Editing a minibinder against a helix-turn-helix transcriptional regulator

The binder covered a largely hydrophobic face of the target's N-terminal helices, along with the neighboring loops and a patch farther along the chain. The target was a helix-turn-helix transcriptional regulator from Eubacteriales, possibly one domain of it, and the binder was a three-helix protein of 68 residues.

Target sequence: PPVSVSGFLDICHRIYELADSDDYIRDMKINSELNYLLTLLMNESWHPGEEHRDADLKKQNVLPVKQYLDEHYQEKISLDFLAEHFFISKYYLTRVFREQFGVSISSYLMNRRVTKAKYMLRFSDEKIKTIGYKCGLGEPHYFSRVFRQMEGMSPLEYREKWEK

Starting binder: MSKEEKKEEKDREFFKELLKKFPDRFEYLREKSQKVNNYDITEEGYAEYYKEALKLIKDIFEFYEKFQ

Predicted complex (target, then binder):
């Protein structure tokens, strides 16, 4: 029989109440409620496997993610934020982004940050510390480690190589 | 149409729009739920599934508020 919206929301409320509880089998109870909730949705209209028809829409959905990374790489960016902002689950976001662009979101973001750092090291007088923070690579120790992993030398060595 | 039939139609419209709004997230939960049921999930994977499920429920409440 069809489920009412109120019945569906009751399940959601119970899961939320369980999440706040001290019940030591809380996680098992939540999983049971989630299975029930998913079963009700499948009975209503959800047909798993229809995602093939939407493949082109998913490709379009992750292009804005790439554009966002290109424009905001300096900021702290989490998968949680991206998933929420673009209405894509973390699972599908990471999979589809890798399928479309050949690298993980994390690797893509790091490459963009290092590329900007290389530009600033060559073409500005900014202090190494400042470049790390401006590129979203954080404090100097971390910046230096990541840069060395990707370029084979420290930021200071890179600047000195291209000095003139 | 009776009051009951109008309510059922509105309920069906809600589920139609809900499933269109979060399709990837429901599919993710379905896949992870199967792994949990088959004892094929790490402790870290289970924690992520749990956290994603709670986030989705929060977003469903917000979606319902706007749907009305």
């Amino acid at each position: 029989p069809p489920v009412s919206v109120s019945g569906f929301l009751d399940i959601c409320h119970r899961i939320y109440e369980l999440a706040d509880s001290d019940d030591y089998i809380r996680d098992m109870k939540i999983n049971s409620e989630l299975n029930y909730l998913l079963t009700l949705l499948m009975n209503e209209s959800w047909h798993p496997g229809e995602e093939h028809r939407d493949a082109d829409l998913k490709k379009q959905n992750v292009l804005p993610v790439k554009q966002y990374l290109d424009e905001h790489y300096q900021e702290k960016i989490s998968l949680d934020f991206l998933a929420e902002h673009f209405f894509i689950s973390k699972y599908y976001l990471t999979r589809v982004f890798r399928e479309q662009f050949g690298v993980s979101i994390s690797s893509y973001l790091m490459n963009r940050r290092v590329t900007k750092a290389k530009y600033m090291l060559r073409f500005s007088d900014e202090k190494i510390k400042t470049i790390g923070y401006k590129c979203g690579l954080g404090e100097p120790h971390y910046f230096s480690r990541v840069f060395r992993q990707m370029e084979g030398m420290s930021p200071l060595e890179y600047r000195e190589k291209w000095e003139k | 149409m009776s009051k009951e039939e109008k309510k059922e139609e509105k309920d069906r419209e809600f589920f139609k729009e809900l499933l269109k709004k979060f399709p990837d997230r429901f599919e993710y939960l379905r896949e992870k739920s199967q792994k949990v049921n088959n004892y094929d999930i790490t402790e870290e994977g289970y924690a992520e599934y749990y956290k994603e499920a709670l986030k989705l429920i929060k977003d469903i409440f917000e979606f319902y508020e706007k749907f009305q």

All structures and binding outcomes here were computed, and none was measured. Each candidate was made from the baseline, the best design up to that point, and compared with it.

The first edit was R30Y, in binder helix 2, where arginine lay against target Pro48. The predicted effect was positive, and this candidate became the baseline. Tyrosine kept that contact and reached target Met42 and Trp46, so its ring probably suited this nonpolar patch better than a flexible, charged side chain. Elsewhere, binder Arg12 gained a hydrogen bond to the target's Val3 backbone and a salt bridge with target Glu44.

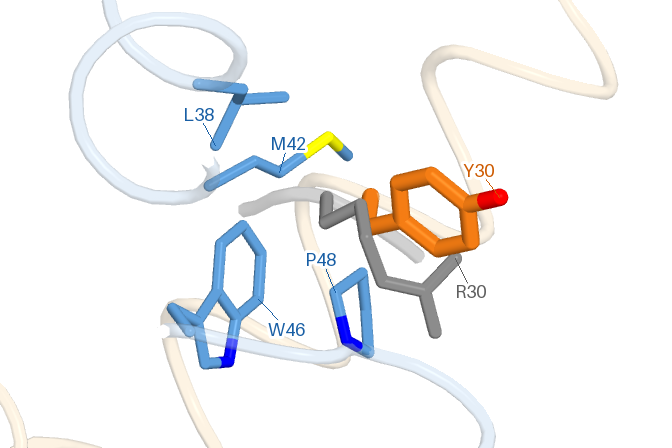
R30Y, with the old side chain in gray, the new one in orange, and target Leu38, Met42, Trp46 and Pro48 in blue. Dashes in these pictures mark polar contacts in a single prediction; a bond that most other predictions lack is treated as absent in the text.

D24S replaced a helix 2 aspartate that touched target Tyr92. The edit was predicted to be neutral and was not kept. Serine still met Tyr92, suggesting that the contact needed no negative charge.

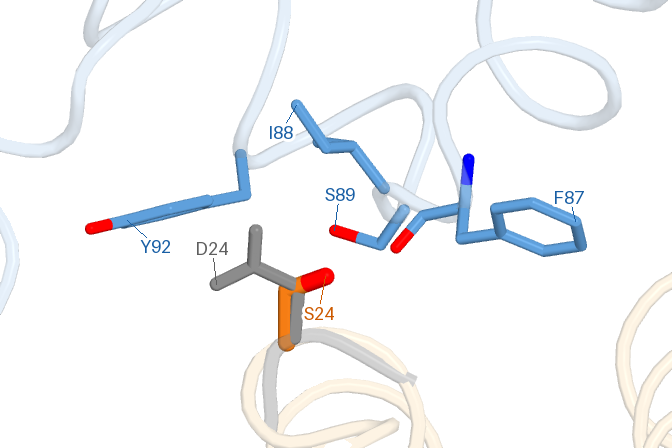
D24S near target Phe87, Ile88, Ser89 and Tyr92.

I60F changed a helix 3 isoleucine resting on target Phe8. Predicted binding was weaker. Phenylalanine reached target Leu9 and Cys12 as well, but binder Arg12 lost its polar contacts. The larger ring may have nudged the helices out of their fit.

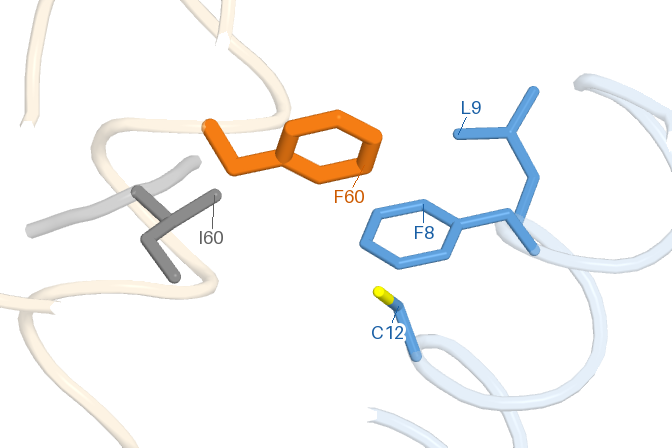
I60F with target Phe8, Leu9 and Cys12.

In K21L/L54A, the helix 1 lysine had touched target Phe87, while the helix 3 leucine had covered target Tyr16 and Ala19 and formed a backbone hydrogen bond to Tyr16. The pair was computed to be unfavorable. Leu21 found no stable partner and Ala54 only grazed Tyr16. Lost packing at either site could have been responsible.

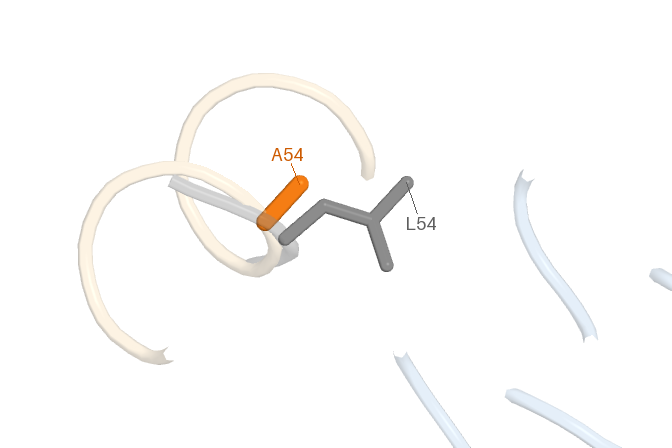
L54A, with no target residue close enough to be drawn.

Y28I exchanged a helix 2 tyrosine that leaned on target Tyr92. Predicted binding was about the same, so the baseline stood. Isoleucine made no lasting contact, which suggested that this aromatic pairing contributed little.

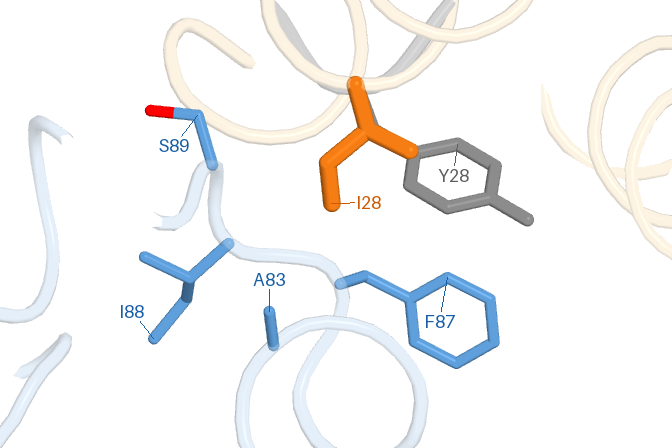
Y28I near target Ala83, Phe87, Ile88 and Ser89.

L19A shortened a helix 1 leucine that sat against target Leu41 and Trp46. The predicted effect was negative. Alanine touched only target Ser45, and binder Phe15 also lost hold of Leu41. Leucine's bulk probably helped keep this hydrophobic cluster together.

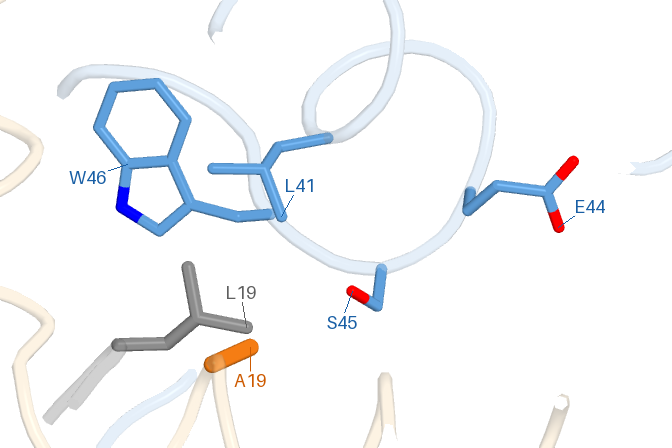
L19A with target Leu41, Glu44, Ser45 and Trp46.

L18Y/F22R altered a helix 1 leucine contacting target Phe8 and a loop phenylalanine contacting target Phe87. Predicted binding was far weaker. Neither new residue held a target contact, and the changes elsewhere suggested a shifted binder. Both edits brought polar groups to nonpolar contacts, but their effects could not be separated.

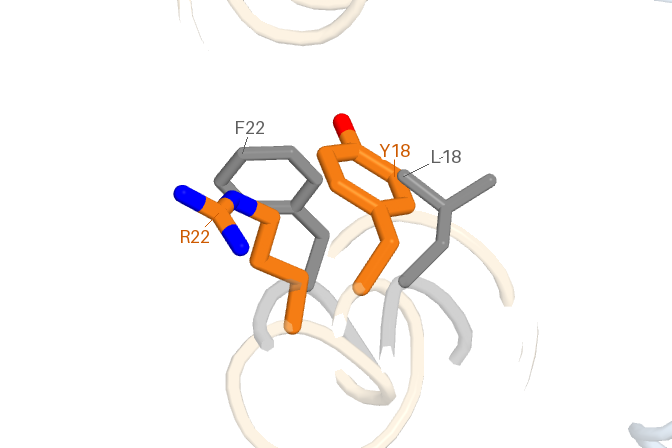
L18Y/F22R, with no target residue close enough to be drawn.

Y46F/F63R involved two helix 3 residues: a tyrosine that brushed target Asp27 and a phenylalanine with no consistent target partner. Together the edits were predicted to be deleterious. Phe46 lay more firmly against Asp27, Arg63 made no regular contact, and binder Arg12 lost its polar links. The contacts at the edited sites did not explain the result.

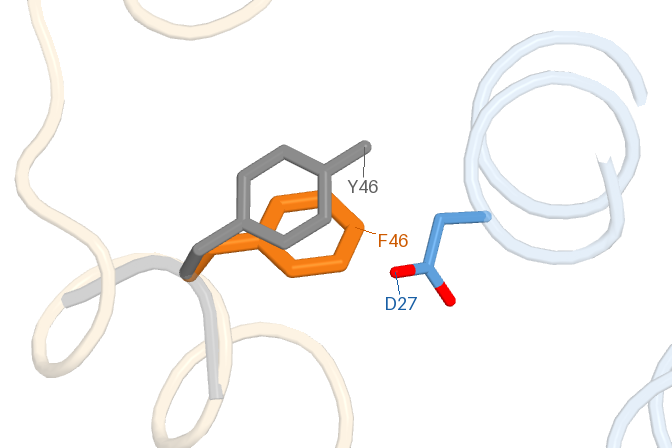
Y46F beside target Asp27.

K58I replaced a helix 3 lysine at the fringe of target Tyr16. The predicted effect was negligible, and the edit was dropped. Isoleucine made fuller contact with Tyr16, but extra packing at this edge apparently mattered little.

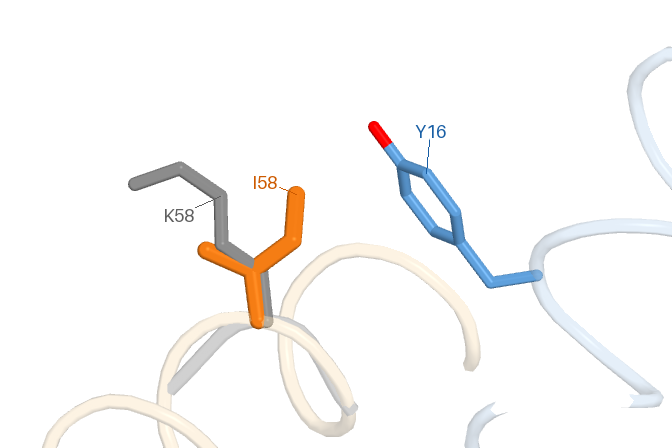
K58I beside target Tyr16.

L18R changed only the helix 1 leucine that met target Phe8. It was computed to be strongly unfavorable. No reliable bound arrangement emerged, so new contacts could not be read. Taken with the earlier tyrosine candidate, this suggested that the site tolerated large side chains with polar ends poorly.

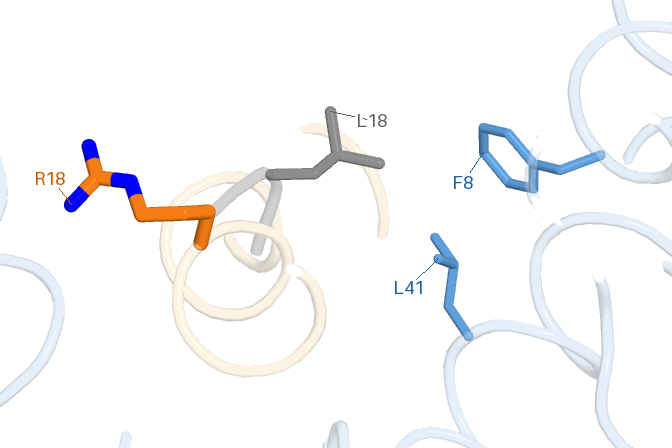
L18R, laid onto the baseline's pose, with target Phe8 and Leu41.

R12H replaced the helix 1 arginine that bonded to the target's Val3 backbone and Glu44. Predicted binding was essentially unchanged, and arginine stayed. Histidine hydrogen-bonded to Glu44, which may have been enough to stand in for the salt bridge.

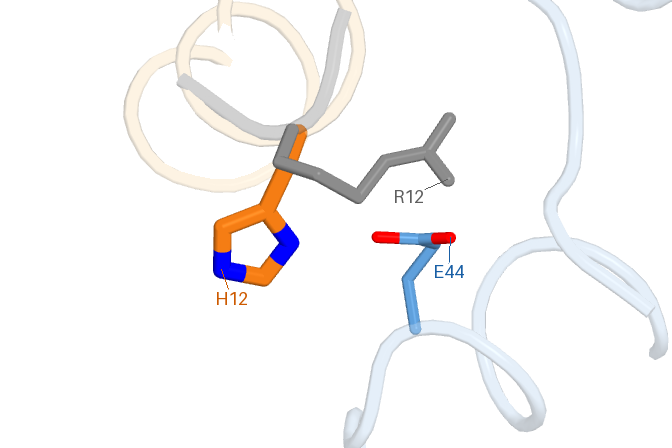
R12H beside target Glu44.

R12F/F15W changed that arginine together with a helix 1 phenylalanine nestled among target Val3, Ser4, Val5, Phe8, Leu41 and Glu44. The pair had a negative predicted effect. Phe12 had no stable partner, while Trp15 hydrogen-bonded to the Val3 backbone but lost Ser4 and Leu41. Binder Asp11 also lost its hydrogen bond to the target's Val5 backbone. Missing polar contacts, an oversized ring, or both could have been the cause.

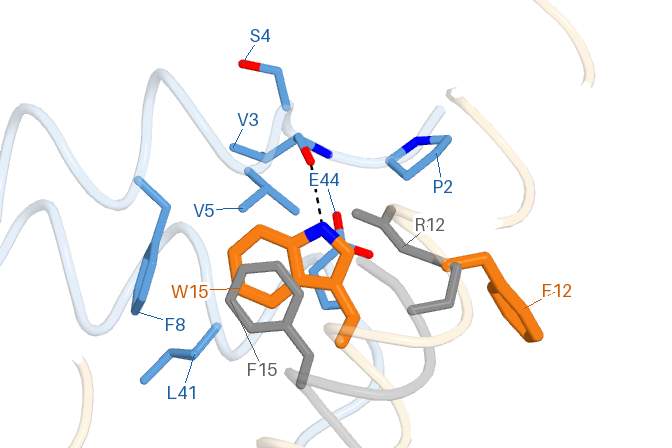
R12F/F15W with target Val3, Ser4, Val5, Phe8, Leu41 and Glu44.

L54V trimmed the helix 3 leucine over target Tyr16 and Ala19. This was predicted to be neutral and was not adopted. Valine lost Ala19 and the backbone hydrogen bond but still lay against Tyr16, probably the more useful contact.

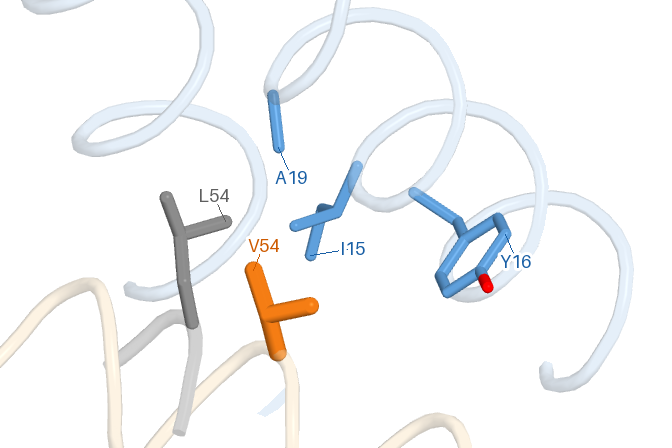
L54V with target Ile15, Tyr16 and Ala19.

E27S/L54V combined the same trim with a change to a helix 2 glutamate, which touched target Pro48, hydrogen-bonded to the target's Gly49 backbone and sat near the like-charged target Asp54. Predicted binding hardly moved, leaving the baseline in place. Val54 again met Tyr16, and Ser27 hydrogen-bonded to target Glu51, perhaps trading one polar contact for a comparable one.

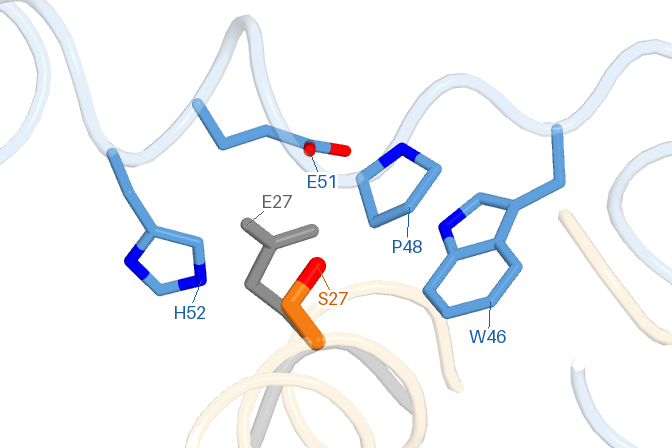
E27S near target Trp46, Pro48, Glu51 and His52.

F22I replaced the loop phenylalanine beside target Phe87. The edit was computed to be unfavorable. Isoleucine scarcely reached Phe87, and binder Arg12 lost its polar contacts. Neutral candidates had also lost the Phe87 contact, so the ring may have mattered more for shaping the binder's loop.

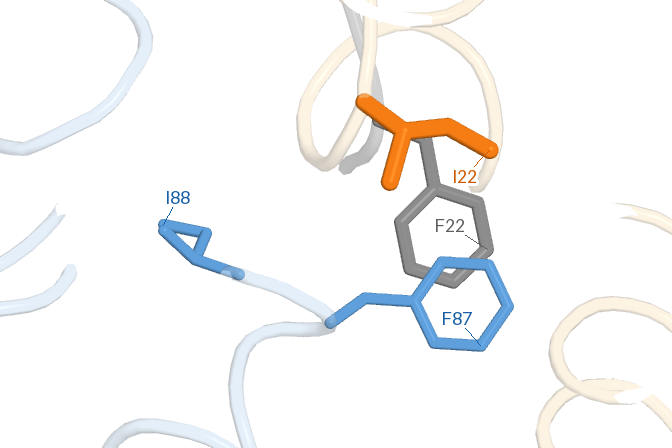
F22I with target Phe87 and Ile88.

K21V/E27M altered the lysine next to target Phe87 and the glutamate at target Pro48 and Gly49. Weaker binding was predicted. Val21 only skimmed Phe87, and Met27 kept Pro48 but lost the hydrogen bond to Gly49. Both candidates that replaced Lys21 fared worse, although neither tested it alone.

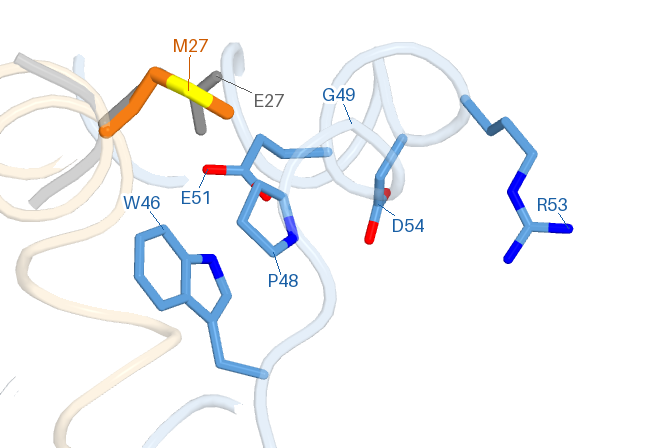
E27M with target Trp46, Pro48, Gly49, Glu51 and Asp54.

Y46Q/Y50L replaced two helix 3 tyrosines, the first brushing target Asp27 and the second resting on target Ile30. The pair was predicted to be beneficial and became the baseline. Gln46 lightly touched target Asn31, Leu50 kept the Ile30 contact, and binder Tyr49 lost its hydrogen bond to Asn31. The contacts offered no clear explanation. Smaller side chains may have fitted more easily, but neither edit could be credited alone.

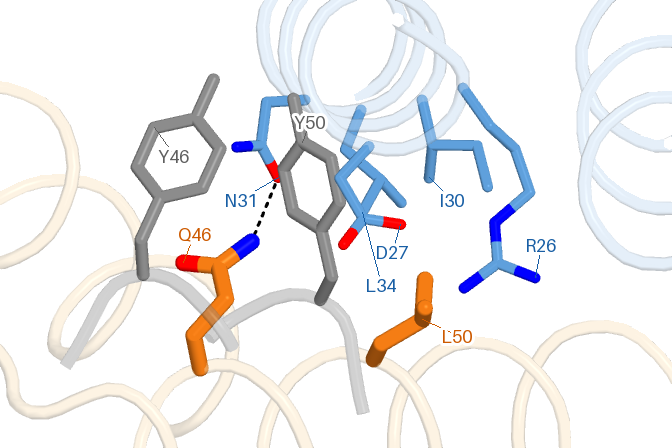
Y46Q/Y50L with target Arg26, Asp27, Ile30, Asn31 and Leu34.

The best design overall carried R30Y/Y46Q/Y50L. Its modelled interface was confident, and its predicted binding was stronger than that of the starting binder.

Final binder: MSKEEKKEEKDREFFKELLKKFPDRFEYLYEKSQKVNNYDITEEGQAEYLKEALKLIKDIFEFYEKFQ

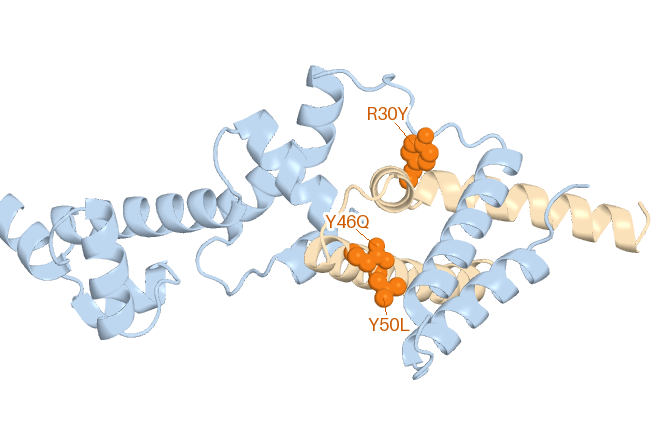
The final complex, with the target in pale blue, the binder in pale orange and the changed side chains as orange spheres.

For this target, the predictions favored well-fitted hydrophobic side chains at the center of the interface. Binder Phe15, Leu18 and Ile60 surrounded target Phe8, Leu19 met target Leu41 and Trp46, and an aromatic ring at binder position 30 spanned target Met42, Trp46 and Pro48. Binder position 54 accepted leucine or valine against target Tyr16, and Gln46 with Leu50 was preferred to two tyrosines near target Ile30. Binder Phe26, Ile57, Phe61 and Tyr64 added nonpolar contacts but were never tested.

At the rim, the predictions were consistent with hydrogen-bonding side chains at binder positions 12 and 27, and the substitutions at 24, 28 and 58 made little difference. They argued against large polar or charged residues at binder position 18, shrinking Leu19, enlarging Ile60 and removing the ring of Phe22. With less certainty, because the edits came in pairs, they also discouraged tryptophan at 15, alanine at 54 and aliphatic replacements for Lys21.